# Reshaping a minibinder against a YdhG-like protein

Our target is a YdhG-like domain-containing protein from Pseudomonadota.

Here is its sequence: MSADKVAILLQDVKEHRADLFPIVARLRDVILAAGPAITEEVKYGGLLFSSGQSFCGVFPYKDHVTLEFSQGASLTDPHGFLSGEGKYRRHIKLETMQDIETSHVADYITAAHAAVNT

And here is our starting binder: ENELKKEEKKIKEKFLDKMEKAKDEIFAKFNSEEGKEKYQKAYEKLQKEFRKEIAEAIEKYKKQQ

Folding the sequences together gives this model.
């Protein structure tokens, strides 16, 4: 069910925002590797990930991908890369594949997953 | 066909920019449950605009054939 919609979204990104496709694919791989019971759904033109409850999302826009943490305000920000002004939501904007490494996204993804699985 | 695809891309980019702005504005002001409801409504409105603009672009292209 969700797999068909995920494939459609990924194909759309690959066809129409090709520079962003590798970023979406790599973030998806890193997120799914964070744990065995992670579920994925398409919503609002992006990917939402849950492990019991939602913990992050990947949203491709015009010229960047936003990695979003719905409870990001409660995460420790050891590297200073979390952006956002609301009470709960934080995000990291990624324009290139290099941003995945330089923004330390794996650390934030691991922390967000741990926070909903404690 | 290439000209239609370029116009569709412009319309999609405008829709994506509006979605991002609406999300940032709504979740800066509202907490998770209220924000979810407000963003769902905004998304639905923007998606209707997007589909309408796409349909208009296709119709204009057909008239030029």
């Amino acid at each position: 069910m969700s797999a068909d919609k995920v494939a459609i979204l990924l194909q759309d990104v690959k066809e129409h925002r090709a520079d962003l496709f590798p970023i979406v694919a790599r973030l998806r791989d890193v997120i799914l590797a964070a744990g065995p019971a992670i579920t994925e759904e398409v919503k609002y033109g992006g990917l939402l990930f849950s492990s019991g409850q939602s913990f992050c999302g990947v949203f491709p826009y015009k010229d960047h991908v936003t990695l979003e943490f719905s409870q990001g305000a409660s995460l420790t920000d050891p590297h200073g890369f979390l952006s956002g002004e609301g009470k709960y939501r934080r995000h990291i904007k990624l324009e290139t594949m290099q941003d995945i490494e330089t923004s330390h996204v794996a650390d934030y993804i691991t922390a967000a997953h741990a926070a909903v699985n404690t | 066909e290439n000209e239609l695809k370029k116009e569709e891309k412009k319309i999609k980019e405008k829709f994506l920019d509006k979605m991002e702005k609406a999300k940032d504005e709504i979740f800066a002001k509202f907490n998770s449950e209220e924000g979810k409801e407000k963003y769902q409504k905004a998304y639905e409105k923007l998606q209707k605009e997007f589909r309408k603009e796409i349909a208009e672009a296709i119709e204009k292209y057909k008239k030029q054939q």

Every structure and binding effect we discuss comes from computation, and none has been measured.

## 1. Tyrosine 39 to alanine

The model says that swapping binder tyrosine 39 to alanine greatly strengthens the interface.

Both side chains rest against target Tyr44 from our second helix. With alanine, binder Gln40 loses packing and a hydrogen bond to that tyrosine, but our first helix gains: Leu16 and Asp17 pack against target Lys62, and Lys23 against target Tyr44. Perhaps removing the bulky ring lets the binder settle closer. This mutant becomes the incumbent, the design we build on.

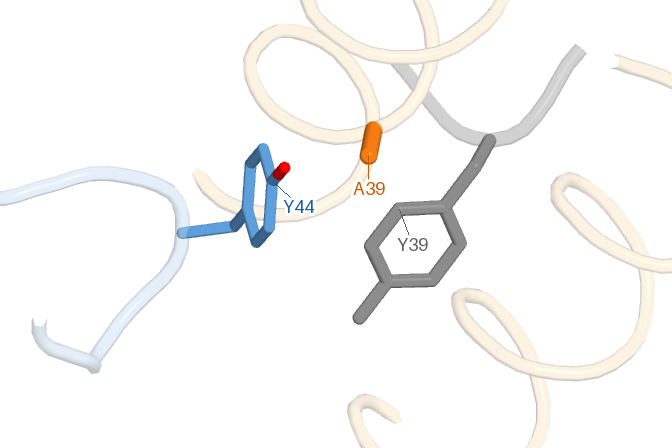
Binder tyrosine 39 to alanine beside target Tyr44, with the old side chain gray, the new one orange and the target blue. The close-ups each come from a single predicted structure, whose polar contacts are dashed; the text follows the consensus of the predictions, so the two can differ.

## 2. Glutamine 40 to tyrosine

Next comes glutamine 40 to tyrosine, whose predicted binding is far weaker than the incumbent's.

In the incumbent, this second-helix glutamine hydrogen-bonds to the backbone of target Tyr44. A rigid ring may be unable to reproduce that bond, though the mutant cannot be placed reliably enough to tell. We keep glutamine.

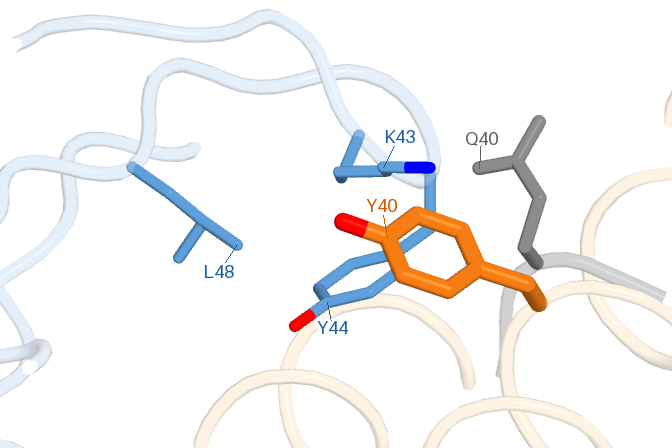
Binder glutamine 40 to tyrosine, overlaid on the incumbent's pose near target Lys43, Tyr44 and Leu48.

## 3. Positions 16, 17, 20 and 31

For this binder, combining leucine 16 to tryptophan, aspartate 17 to tryptophan, glutamate 20 to phenylalanine and asparagine 31 to methionine is predicted to hinder binding severely.

Consider what we give up. On our first helix, Leu16 nestles against target Arg17, Tyr61 and Lys62, while Asp17 and Glu20 form salt bridges to target Lys62 and Lys93, respectively. Our loop residue Asn31 touches target Tyr88. No trustworthy complex emerges. Crowding and lost charge pairs are plausible causes, but we cannot blame any single swap.

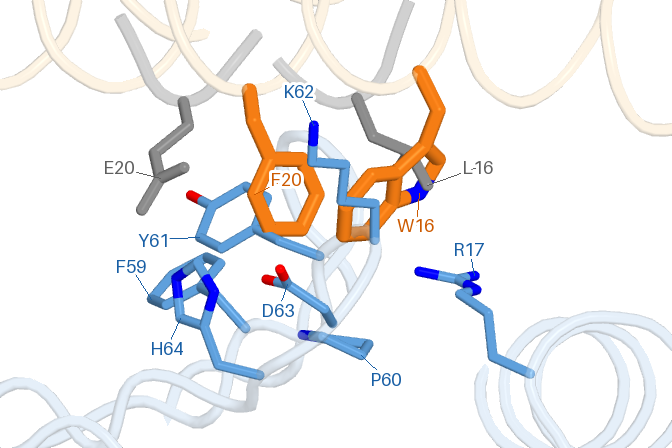
Binder leucine 16 to tryptophan and glutamate 20 to phenylalanine, overlaid on the incumbent's pose near target Arg17, Tyr61, Lys62 and His64.

## 4. Positions 23 and 40

Our note on lysine 23 to alanine with glutamine 40 to alanine: expect much worse binding.

Binder Lys23, on the first helix, lies against target Tyr44 and Phe59 and pairs its charge with target Glu68. Alanine has neither that reach nor that charge, and it cannot supply our Gln40's hydrogen bond either. The mutant's placement is uncertain, and either loss could matter.

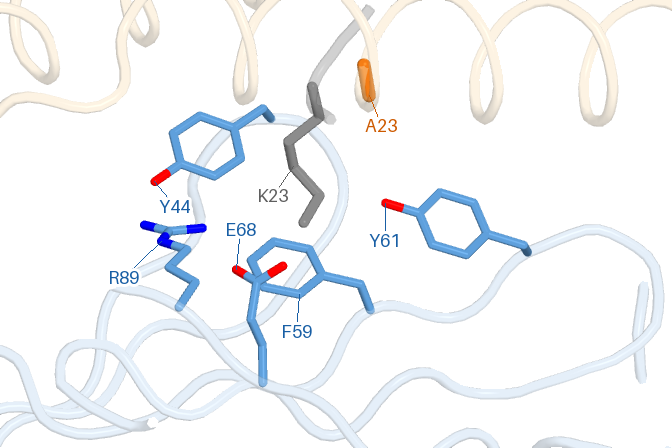
Binder lysine 23 to alanine, overlaid on the incumbent's pose near target Tyr44, Phe59 and Glu68.

## 5. Glutamine 40 to leucine

The model says glutamine 40 to leucine sharply weakens the interface.

Leucine is roughly glutamine's size, but its side chain cannot hydrogen-bond to the backbone of target Tyr44. Again we get no dependable arrangement. Together with the tyrosine result, this suggests that the amide matters more than filling the space.

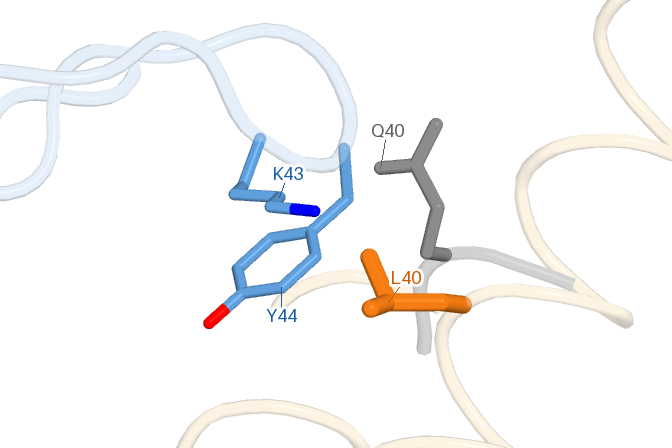
Binder glutamine 40 to leucine, overlaid on the incumbent's pose beside target Lys43 and Tyr44.

## 6. Tyrosine 43 to serine

Now we assess tyrosine 43 to serine, and its computed binding falls far below the incumbent's.

This second-helix ring covers target Tyr44 and Gly45. Glycine, having no side chain, leaves room for a broad neighbor, and serine is probably too small to fill it. The model finds no convincing fit, so tyrosine stays.

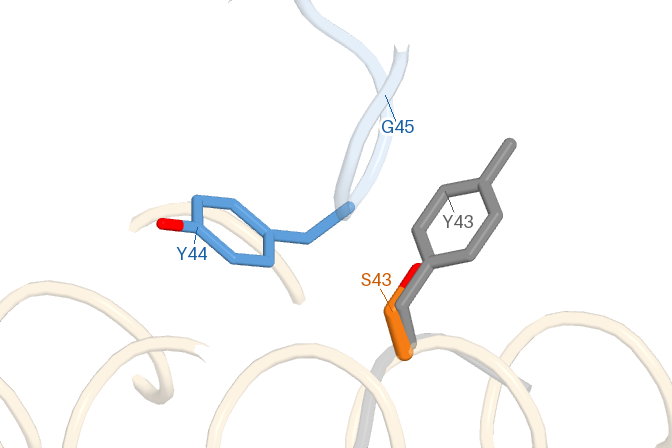
Binder tyrosine 43 to serine, overlaid on the incumbent's pose beside target Tyr44 and Gly45.

## 7. Phenylalanine 27 to tryptophan

Here, phenylalanine 27 to tryptophan is predicted to hinder binding greatly.

Either ring reaches from our first helix to target Tyr44 and Arg89. Nearby, binder Lys23 stops packing against target Tyr44 while binder Gln40 starts, and some like-charge encounters disappear. The larger ring may disturb its neighbors, but these mixed changes don't explain so large a loss.

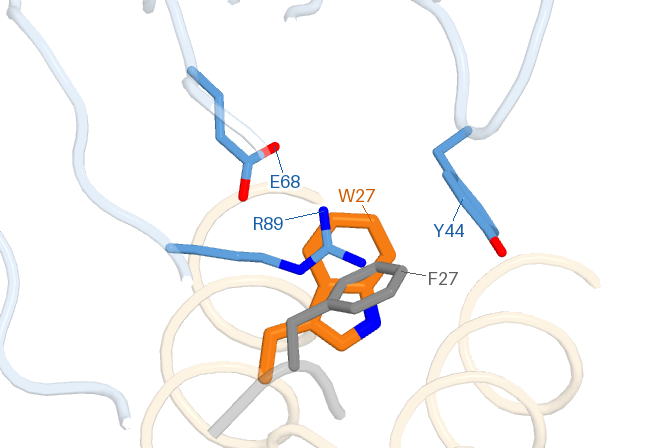
Binder phenylalanine 27 to tryptophan among target Tyr44, Glu68 and Arg89.

## 8. Glutamate 20 to valine

The verdict on glutamate 20 to valine is much poorer predicted binding.

Our glutamate leans on target Tyr61, hydrogen-bonds to His64 and forms a salt bridge with Lys93. Short, nonpolar valine can make neither polar interaction, and it is less comfortable in a helix. Either could contribute, although we have no reliable structure to inspect.

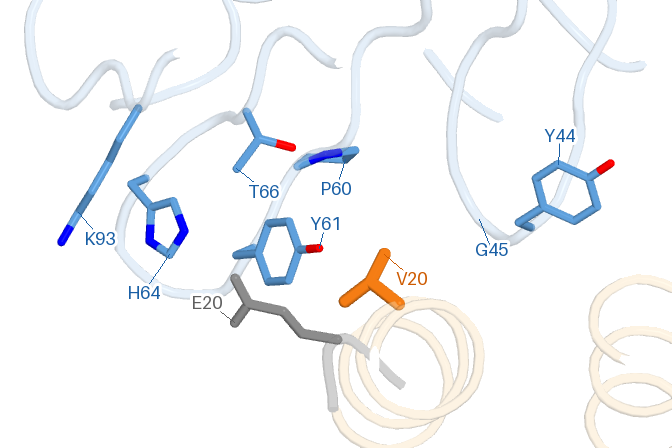
Binder glutamate 20 to valine near target Tyr61, His64 and Lys93.

## 9. Phenylalanine 27 to tyrosine

According to the model, phenylalanine 27 to tyrosine weakens the interface.

The ring still meets target Arg89, but its packing against target Tyr44 gives way to a hydrogen bond. A hydroxyl must shed water to enter an interface, and apparently the new bond doesn't repay that cost and the lost packing.

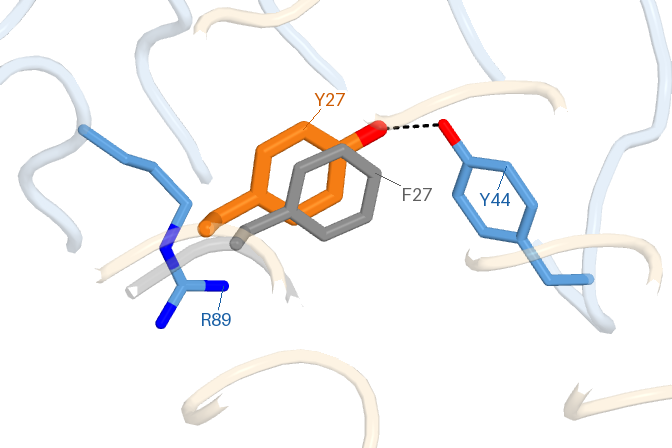
Binder phenylalanine 27 to tyrosine beside target Tyr44 and Arg89.

## 10. Positions 16 and 23

This mutant pairs leucine 16 to methionine with lysine 23 to glutamate, and its predicted binding is far weaker than the incumbent's.

Methionine keeps our position 16 hydrophobic beside target Arg17, Tyr61 and Lys62. Glutamate, however, puts a negative charge where our lysine paired with target Glu68. Repulsion is a reasonable suspect, but the geometry is unresolved and the swaps aren't separated.

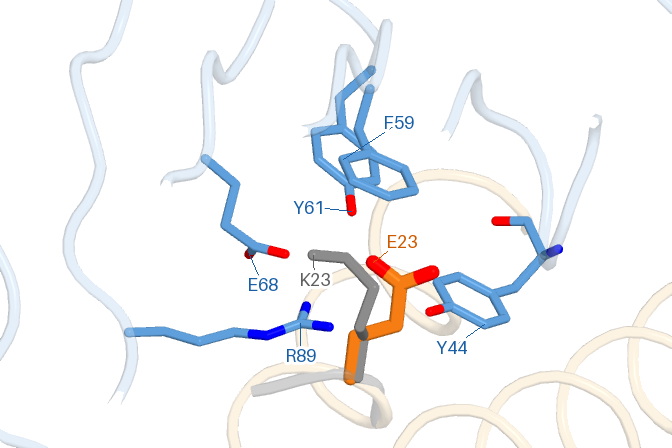
Binder lysine 23 to glutamate, overlaid on the incumbent's pose near target Tyr44, Phe59, Glu68 and Arg89.

## 11. Positions 12 and 13

For this binder, lysine 12 to arginine with glutamate 13 to asparagine is expected to help binding.

Both sit on our first helix. Lys12 formed a salt bridge with target Asp12, but lay near the target's positive Arg17. Arginine keeps the bridge, avoids that encounter, and adds packing and a hydrogen bond to target His16. Our position 13 touches target Lys62 either way. Arginine's broad, flat tip may explain the gain, though it wasn't tested alone. Both swaps enter the incumbent.

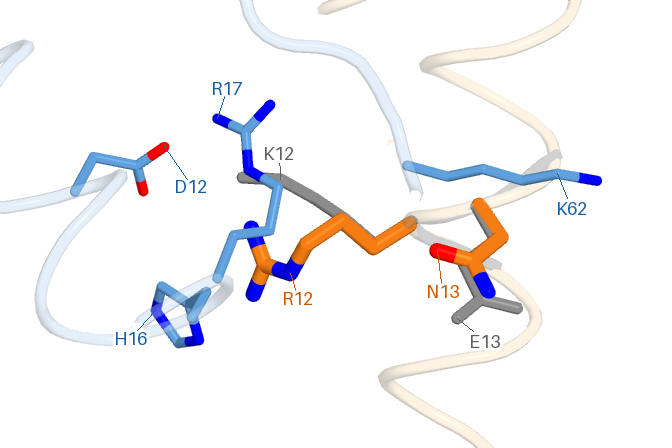
Binder lysine 12 to arginine and glutamate 13 to asparagine, with target Asp12, His16, Arg17 and Lys62.

## 12. Positions 20 and 33

Our note on glutamate 20 to methionine with glutamate 33 to serine: modelled binding is much worse.

Methionine still touches target Tyr61, but the links to His64 and Lys93 vanish, and the binder shifts. Our second-helix Glu33 only grazed target Ser54, and serine makes no lasting contact. Position 20 is therefore the likelier cause, suggesting that packing alone is insufficient there.

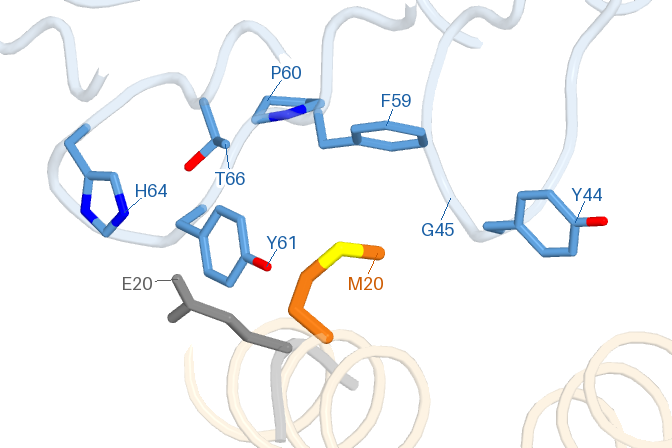
Binder glutamate 20 to methionine near target Phe59, Tyr61 and His64.

## 13. Positions 12, 17, 20 and 27

The model says arginine 12 to leucine, aspartate 17 to serine, glutamate 20 to aspartate and phenylalanine 27 to leucine together weaken the interface drastically.

We remove the charges that paired with target Asp12 and Lys62, and the ring against target Tyr44 and Arg89. Aspartate preserves our charge at position 20, but may fall short of target His64 and Lys93. With no credible complex and several swaps at once, we cannot apportion the damage.

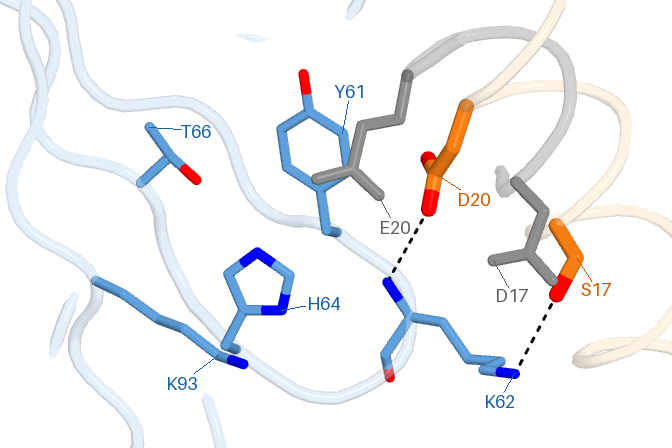
Binder glutamate 20 to aspartate and aspartate 17 to serine near target Tyr61, Lys62, His64 and Lys93.

## 14. Positions 19, 31, 32 and 36

Now take methionine 19 to alanine, asparagine 31 to aspartate, serine 32 to glycine and lysine 36 to glutamate. Predicted binding is stronger than the incumbent's.

On our second helix, position 36 keeps its packing against target Tyr44 and Leu48, trading a salt bridge with target Glu41 for a hydrogen bond to Ser54. In our loop, position 31 still meets target Tyr88, while 32 gives up faint contacts. On our first helix, position 19 brushes target Tyr61 instead of Tyr44. The new bond or a more flexible loop might help, but the contacts don't settle it. We carry all four swaps forward.

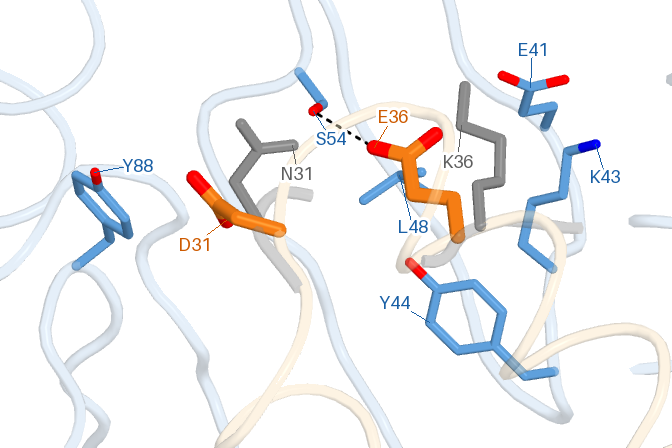
Binder lysine 36 to glutamate and asparagine 31 to aspartate, with target Glu41, Tyr44, Leu48, Ser54 and Tyr88.

## 15. Positions 19 and 40

In this binder, alanine 19 to valine with glutamine 40 to alanine is predicted to hinder binding.

Valine only skims target Tyr44 and Tyr61. Our Ala40 still packs against target Tyr44, but the hydrogen bond to its backbone is gone. Binder Lys23 gains one to target Tyr61, apparently without compensating. That fits a role for glutamine's amide, though valine may share the blame.

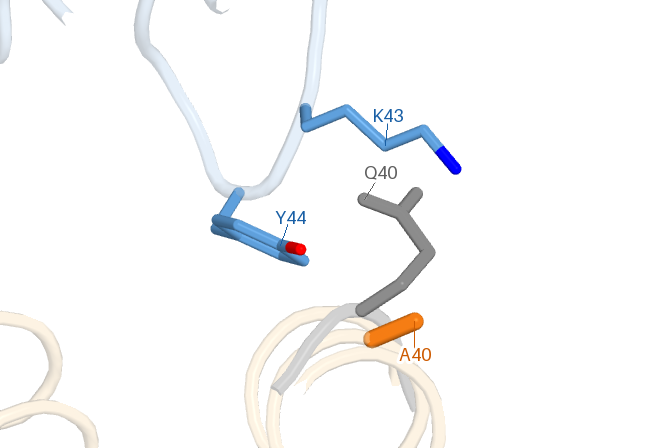
Binder glutamine 40 to alanine beside target Lys43 and Tyr44.

## 16. Phenylalanine 27 to asparagine

The verdict on phenylalanine 27 to asparagine is poorer computed binding.

Asparagine still touches target Arg89 and hydrogen-bonds to target Glu68, while binder Phe30 gains a backbone hydrogen bond to that arginine. But our position 27 no longer packs against target Tyr44, nor our Lys23 against target Phe59. Once more, added polar contacts seem a poor exchange for packing.

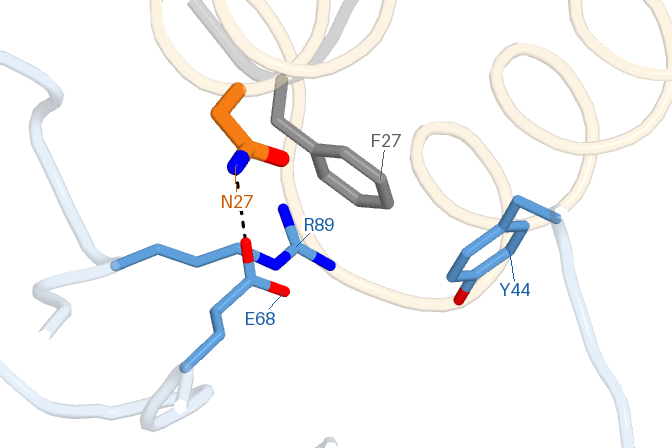
Binder phenylalanine 27 to asparagine among target Tyr44, Glu68 and Arg89.

## What this target wants

Our best design overall is mutant 14, which also carries the swaps from mutants 1 and 11. It is predicted to bind far better than the start, with a confidently modelled interface.

Here is its sequence: ENELKKEEKKIRNKFLDKAEKAKDEIFAKFDGEEGEEKAQKAYEKLQKEFRKEIAEAIEKYKKQQ

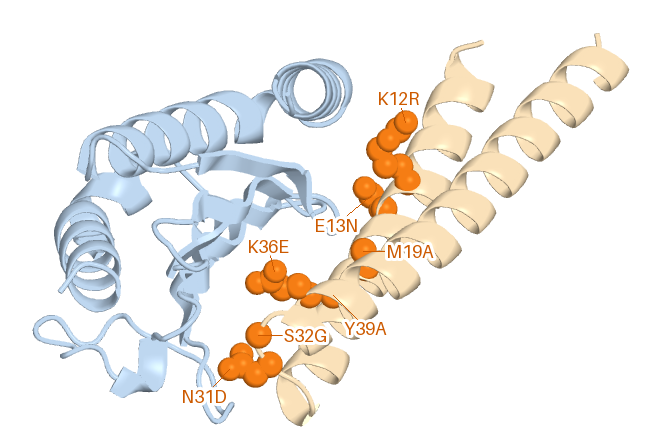
The final complex, with the target pale blue, the binder pale orange and side chains that differ from the start as orange spheres.

The predictions favor surrounding target Tyr44 with well-sized binder side chains: a small alanine at 39, phenylalanine at 27, tyrosine at 43, and glutamine at 40 to bond with the target's backbone.

Along our first helix, they favor hydrophobic Leu16 and complementary charges, with Asp17, Glu20 and Lys23 facing target Lys62, Lys93 and Glu68, respectively. Binder Arg12 against target His16 and binder Glu36 against target Ser54 also look useful, although each arrived with other swaps.

And they argue against restoring the ring at 39, shrinking the one at 43, or removing the amide at 40 or the charges at 20 and 23. At 27, they prefer phenylalanine to every larger or more polar replacement tried, even those that add hydrogen bonds.